Student: A lone tryptophan sits among the many arginines of this site on the RNA 2',3'-cyclic phosphodiesterase from Methylothermaceae.

Here is the target: MSAEANKPSKNRLFFALWPDEAVIEAVERMRGELGLDQGRPVPQENLHITLLFLGDVPDETLDDLKALADRLALASCEIVLDRLEHWVRPAVLCLTASEVPEPVAELVNQLKRGVRKLGFKPEKRPFRPHLTLARKVRRRVGERQIEPVRWPVRDFVLVKSDRDDQGSRYTILGRWPRSREAVP

And here is the starting minibinder, 71 residues long: SFVEEFPKMSPEQLVDRFAGIDDLYLFYEFSMDILQDFKNAYKSGKVTKEEYGKLADAIERAKRRIYEAND

The predicted pose of the binder on its target:
């Protein structure tokens, strides 16, 4: 018999853009040229752009999130990561985009509206795409233009975040639009 | 490190430090990193159970403040 205090597992979830191999290679070249000598690099397999962070989500809500994502469209476009920024308070070094492609901005708005109907309170602030390169970056790094990293956007994912003593571990729970996942 | 700075911080300073992160994804990642550092420090005797509780309470208060700002 389970007590109420021994509650069901919750999932820390977020929607994201996940990079293909070409994007990962471009990021790795840029990181190598930076020669960063501080902080903890984000592993290649963890590189991503968060679209909407959901926080702790009960198991029973997962199907509702997937059903929401099933209804959304995403026209092909390209994000161009063209700036290096150091966000001091979270102590992260990241790549950012000077412009947000309309299809991505609209997707984030549709996600926010959809999750609001499911009872979430999504962030009100405007979407600002960033890709974290490293954490625990405490010494100031100068912000600047970089050789652009071009990121073809064709799909988005729902991701579960877990942690162990080695850091964050991400699991993709779904990918949309589903027609792009039909190949093999 | 934050573990070494922690004893000099008031509860209000801790809440402000975490609530100053206005991106929820980054807030969670930063908070989890710090909690892990404190778990390690607790195992090694550098941090007490009460200090870990103080940190956890500050993170929870900061989370509530961030969510209230998004209402």
């Amino acid at each position: 018999m389970s007590a109420e205090a021994n509650k069901p597992s919750k999932n820390r979830l977020f929607f994201a853009l996940w990079p293909d191999e070409a994007v990962i290679e471009a990021v790795e070249r840029m990181r190598g040229e930076l020669g960063l000598d501080q902080g903890r690099p984000v592993p290649q397999e963890n590189l991503h752009i968060t679209l909407l962070f959901l926080g702790d989500v009960p198991d029973e809500t997962l199907d509702d999130l997937k059903a929401l994502a099933d209804r959304l469209a995403l026209a092909s476009c390209e994000i161009v990561l063209d700036r290096l920024e150091h966000w001091v308070r979270p102590a992260v070094l990241c790549l950012t985009a000077s412009e947000v492609p309309e299809p991505v901005a609209e997707l984030v708005n549709q996600l926010k509206r959809g999750v609001r109907k499911l009872g979430f309170k999504p962030e009100k602030r405007p979407f600002r795409p960033h890709l974290t390169l490293a954490r625990k970056v405490r010494r100031r790094v100068g912000e600047r233009q970089i050789e652009p990293v071009r990121w073809p956007v064709r799909d988005f994912v729902l991701v579960k975040s877990d942690r162990d003593d080695q850091g964050s571990r991400y699991t993709i729970l779904g990918r949309w639009p589903r027609s792009r996942e039909a190949v093999p | 490190s934050f573990v070494e700075e922690f004893p000099k911080m008031s509860p209000e300073q801790l809440v402000d430090r975490f609530a100053g992160i206005d991106d929820l994804y980054l807030f969670y990642e930063f908070s989890m990193d710090i909690l892990q550092d404190f778990k390690n420090a607790y195992k090694s005797g550098k941090v007490t159970k009460e200090e870990y509780g103080k940190l956890a309470d500050a993170i929870e208060r900061a989370k509530r403040r961030i969510y209230e700002a998004n209402d």

How do they meet?

Tutor: That tryptophan, target W87, touches binder L26 on helix 3, which runs across the site. All structures and changes in binding here are computed rather than measured, reflecting how a prediction rates each variant's interface.

Student: With the start as our working design, what does D71→E do at the binder's tail?

Tutor: It is predicted to be harmless, with no gain, so D71 stays. The longer acid keeps the salt bridge to target K121 and the backbone hydrogen bond to target K124.

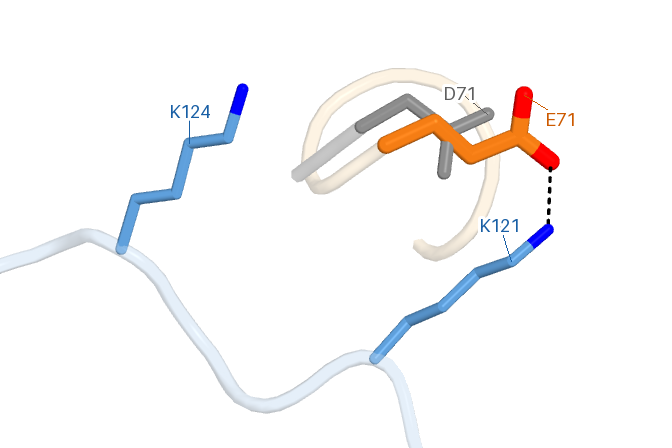
D71→E beside target K121 and K124, with the old side chain gray, the new one orange and target residues blue. Throughout, dashed lines are the polar contacts of just the one model drawn; the text goes by what most predictions agree on, which may be fewer bonds.

Student: What about Y28→L in helix 3?

Tutor: Predicted binding is far weaker, and Y28 stays. Tyrosine lies against target R12 and F53, while leucine reaches only F53. The previous trial loses the R12 contact harmlessly, so the cost may lie in disturbed neighbours: binder Y25, for example, parts from target F14.

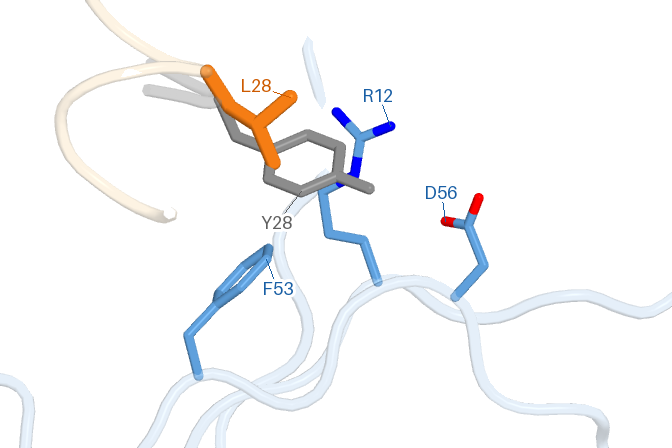
Y28→L with target R12, F53 and D56.

Student: And D22→N+D33→E, in the loop before helix 3 and the helix itself?

Tutor: The pair comes out behind in the prediction and is dropped. Binder N22 keeps the backbone hydrogen bond to target R125, but E33 loses the salt bridges to target R40 and R163, resting against R135 and K136. The acid's length may matter, though neither mutation is tested alone.

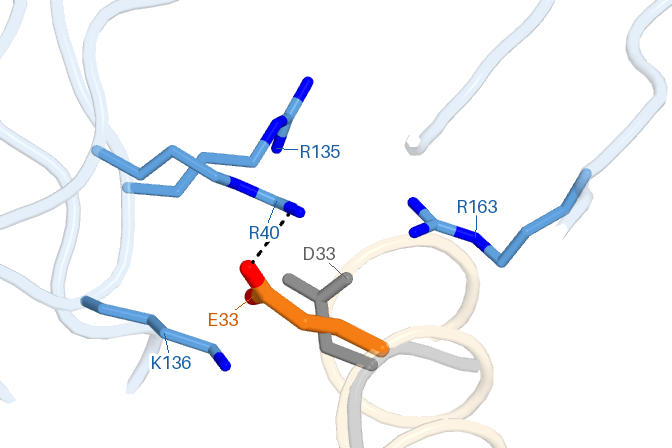
D33→E with target R40, R135, K136 and R163.

Student: How does L24→V+M32→D fare, both in helix 3?

Tutor: It is predicted to be harmful and is not kept. Valine preserves leucine's contacts with target F53 and E123, and aspartate adds a salt bridge to target R12. However, binder Y25 loses its hydrogen bond to target R135. The contacts offer no clear explanation.

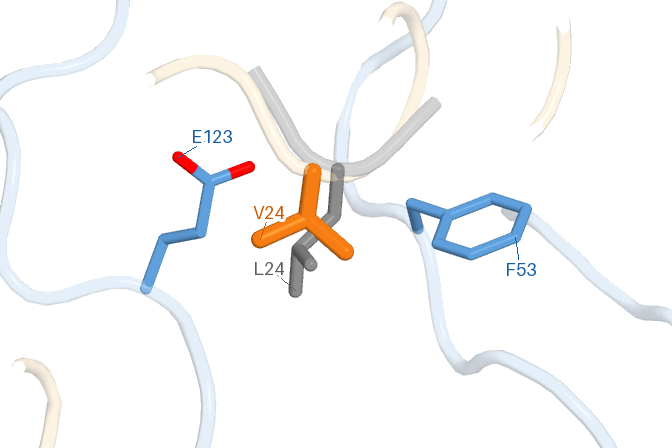
L24→V with target F53 and E123.

Student: What follows from D37→I+A69→H, in helices 3 and 4?

Tutor: The predicted effect is strongly negative, so neither stays. Originally, binder D37 pairs with target K136, and A69 only grazes target K124. The variant cannot be placed reliably, so blaming the lost charge is only a guess.

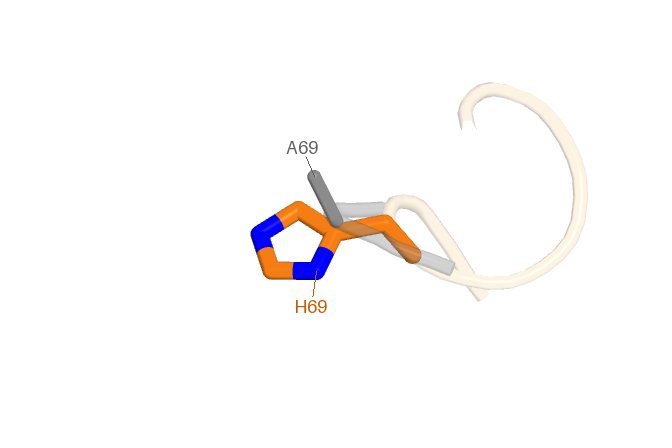
A69→H, with the variant laid onto the earlier design's pose and no target residue close enough to draw.

Student: And I21→K+Y28→F?

Tutor: This comes out far behind in the prediction and is discarded. Binder I21, in the loop, originally rests on target R89 and P90. Lysine might be repelled by that arginine, while phenylalanine removes the hydroxyl of binder Y28. With no trustworthy placement of the variant, either could be responsible.

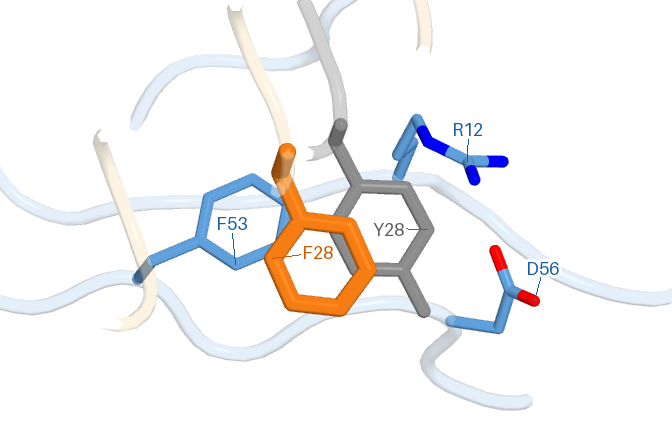
Y28→F with target R12, F53 and D56.

Student: What does D23→E+M32→D do?

Tutor: Predicted binding is much weaker, and the working design stands. Binder D32 again pairs with target R12, but the lengthened loop acid at 23 loses its salt bridge to target R125. The binder shifts, and its D22 backbone also lets go of R125. A dislodged loop is a plausible cause, though M32→D may contribute.

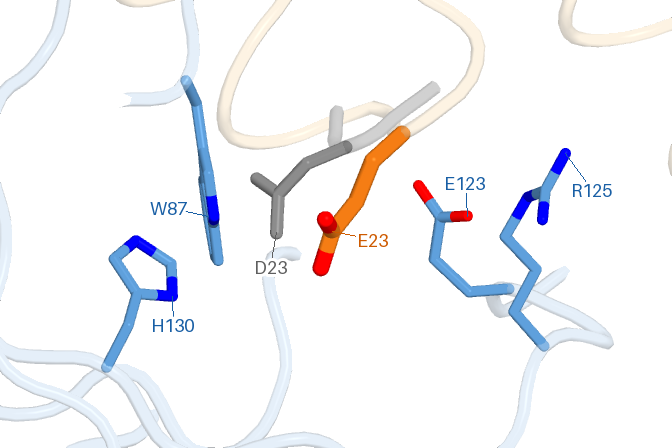
D23→E with target W87, E123, R125 and H130.

Student: How about Y25→H+N70→M, in helices 3 and 4?

Tutor: The pair comes out ahead in the prediction and becomes the working design. Histidine keeps tyrosine's packing against target F14, T50 and F53, but hydrogen-bonds to T50 instead of H48, R135 and Y170. Methionine trades a hydrogen bond to the target's K124 backbone for contact with P122 and E123. A compact polar ring may suit the pocket, or the added nonpolar contact may help; this trial cannot separate them.

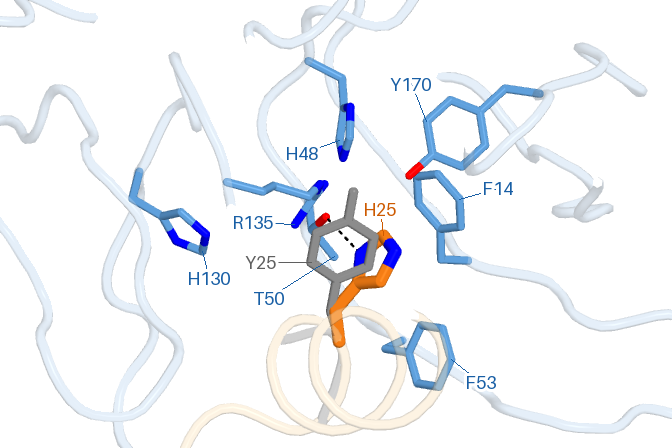
Y25→H with target F14, H48, T50, F53, H130, R135 and Y170.

Student: What happens with R17→Y in helix 2?

Tutor: It is predicted to be helpful and joins the working design. Tyrosine retains arginine's packing on target R89 and its hydrogen bond to that residue's backbone, and now bonds to R89 through its own backbone too. Binder F2 also settles against target A91 and R138. Removing a positive charge beside an arginine probably eases the approach.

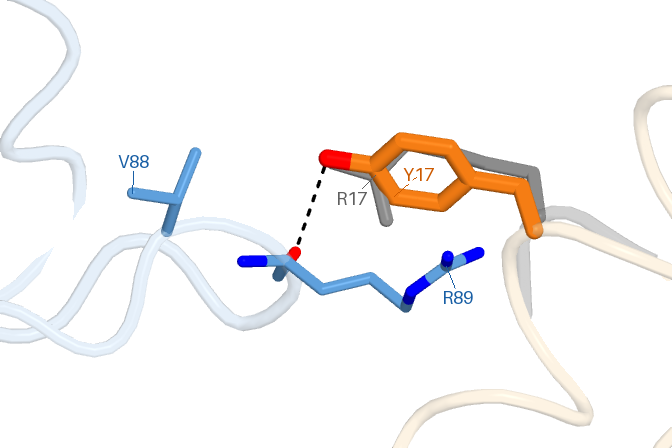
R17→Y with target V88 and R89.

Student: And E5→Y in helix 1?

Tutor: The predicted effect is neutral, so E5 remains. Its salt bridge to target R138 disappears and tyrosine finds no lasting partner, suggesting that this bridge is dispensable.

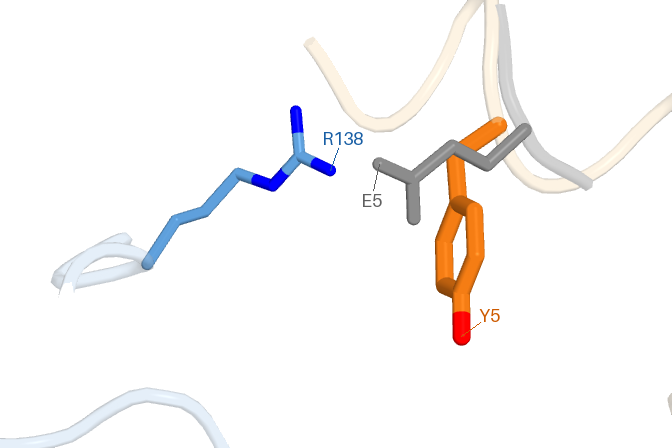
E5→Y with target R138.

Student: What does L24→R change?

Tutor: It comes out about level in the prediction, and L24 stays. Arginine gives up target F53 but hydrogen-bonds to the target's K121 backbone. Like leucine and valine, it holds target E123 through its own backbone, which may explain the tolerance.

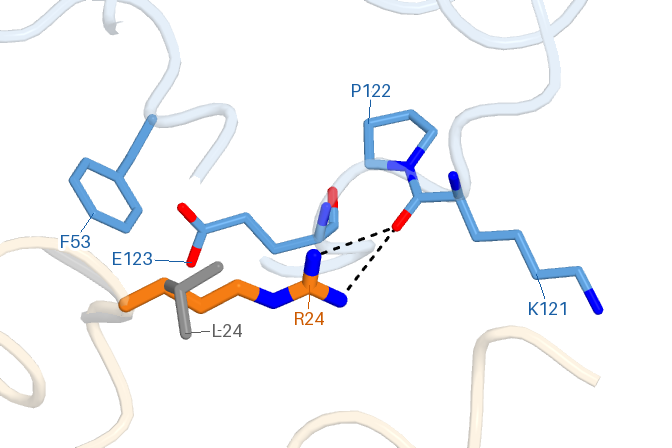
L24→R with target F53, K121, P122 and E123.

Student: And F2→W+D22→K, in helix 1 and the loop?

Tutor: Predicted binding is about the same, so neither is adopted. Tryptophan keeps target A91 and R138 and also reaches K136. Lysine reverses the charge at binder position 22, yet the hydrogen bond to target R125 survives, presumably because the backbone makes it.

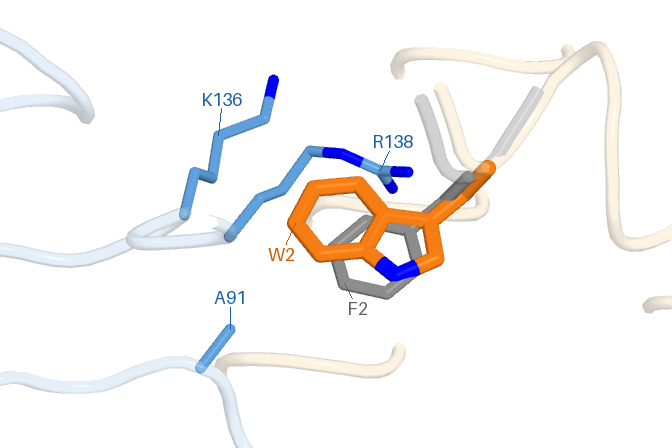
F2→W with target A91, K136 and R138.

Student: What about I21→E+H25→E?

Tutor: The pair is predicted to be very harmful and is set aside. Binder E21 hardly reaches target R89 and P90. Binder E25 still hydrogen-bonds to target T50 but loses F14. Even in a positive site, these spots seem to need nonpolar or ring surfaces, though each mutation's share is unknown.

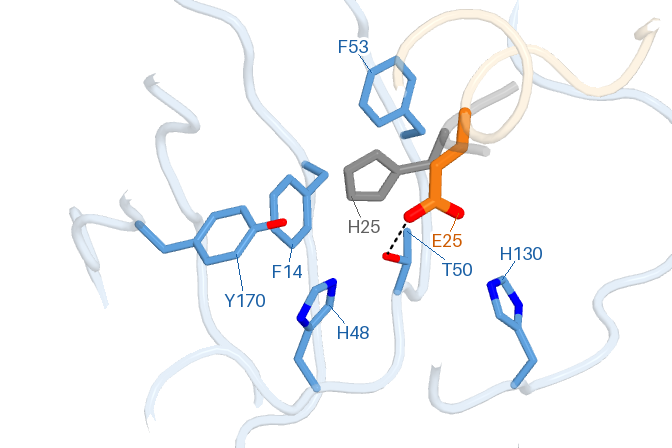
H25→E with target F14, H48, T50, F53, H130 and Y170.

Student: How does F30→E in helix 3 fare?

Tutor: Predicted binding is far weaker, so F30 stays. Its ring covers target P90 and A91, whereas glutamate touches only P90. Binder Y17 also loses its hydrogen bonds to target R89. A charge probably sits poorly on this nonpolar patch.

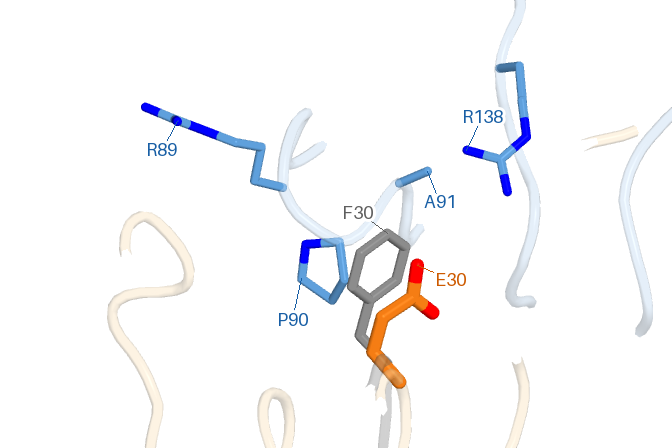
F30→E with target R89, P90, A91 and R138.

Student: And Y17→F+D37→E?

Tutor: The predicted effect is strongly negative, and both are dropped. Binder E37 keeps the salt bridge to target K136. Phenylalanine still leans on target R89, but the hydrogen bonds to it from binder positions 16 and 17 vanish. That points to the missing hydroxyl, without isolating it.

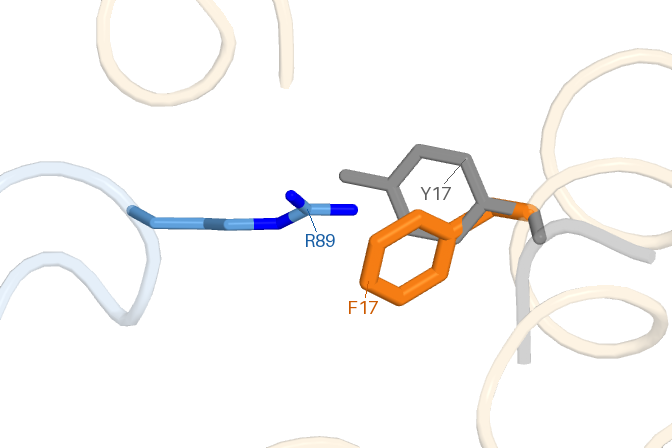
Y17→F with target R89, the old binder laid onto the new pose.

Student: What does D33→P do?

Tutor: It comes out far behind in the prediction, so D33 stays. Proline touches target R163 but cannot form aspartate's salt bridges to it and R40. Lacking a backbone amide hydrogen, it may also distort helix 3.

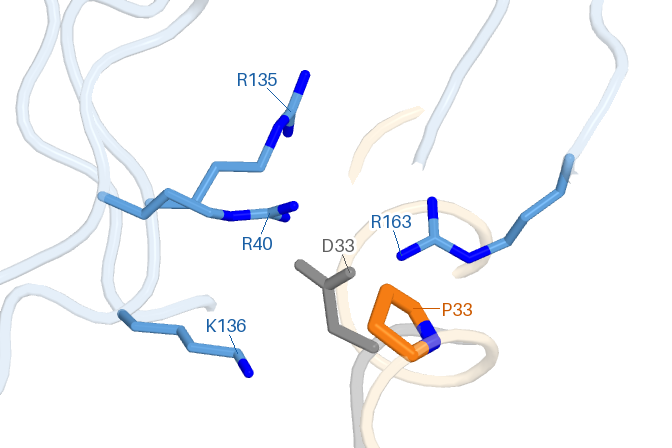
D33→P with target R40, R135, K136 and R163.

Student: And F30→V?

Tutor: Predicted binding is weaker, and F30 is retained. Valine keeps target P90 but misses A91, which binder F2 also loses. The cost is smaller than with glutamate, suggesting that both size and nonpolar character count.

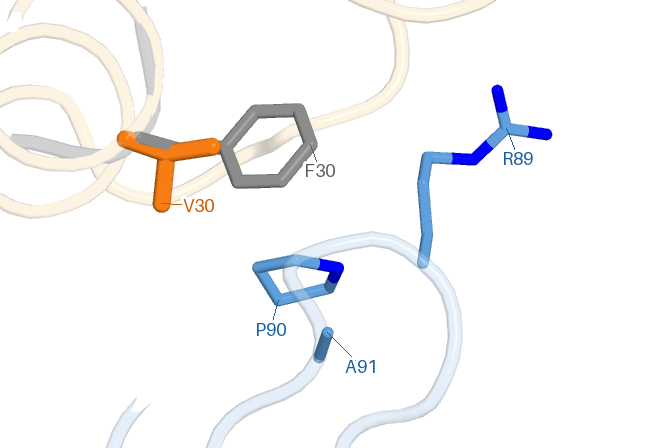
F30→V with target R89, P90 and A91.

Student: Which design is best overall?

Tutor: The one carrying R17→Y+Y25→H+N70→M, whose predicted binding is far stronger than the start's, with a confidently modelled interface.

Its sequence is: SFVEEFPKMSPEQLVDYFAGIDDLHLFYEFSMDILQDFKNAYKSGKVTKEEYGKLADAIERAKRRIYEAMD

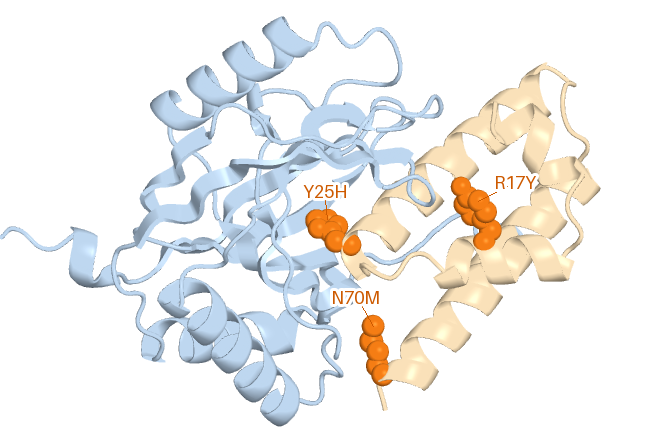
The final complex, with the target pale blue, the binder pale orange and side chains that differ from the start as orange spheres.

Student: So what does this target want from a binder?

Tutor: Around the target's R89, P90 and A91, the predictions favor uncharged bulk: tyrosine at binder position 17 and phenylalanine at 30, each supported by single mutations, and probably isoleucine at 21. They also favor tyrosine at 28, against target F53, and histidine at 25 with methionine at 70, supported only as a pair. Binder L26 sits against target W87 but is never varied.

Short acids at binder positions 23 and 33 appear suited to target R125 and to R40 and R163, respectively. Binder positions 2, 5, 22, 24 and 71 tolerate some change. The predictions argue against charge on the nonpolar patch, smaller side chains at 28 or 30, and proline within helix 3. They favor acids where the geometry fits, and give no support to adding them simply because the site is positive.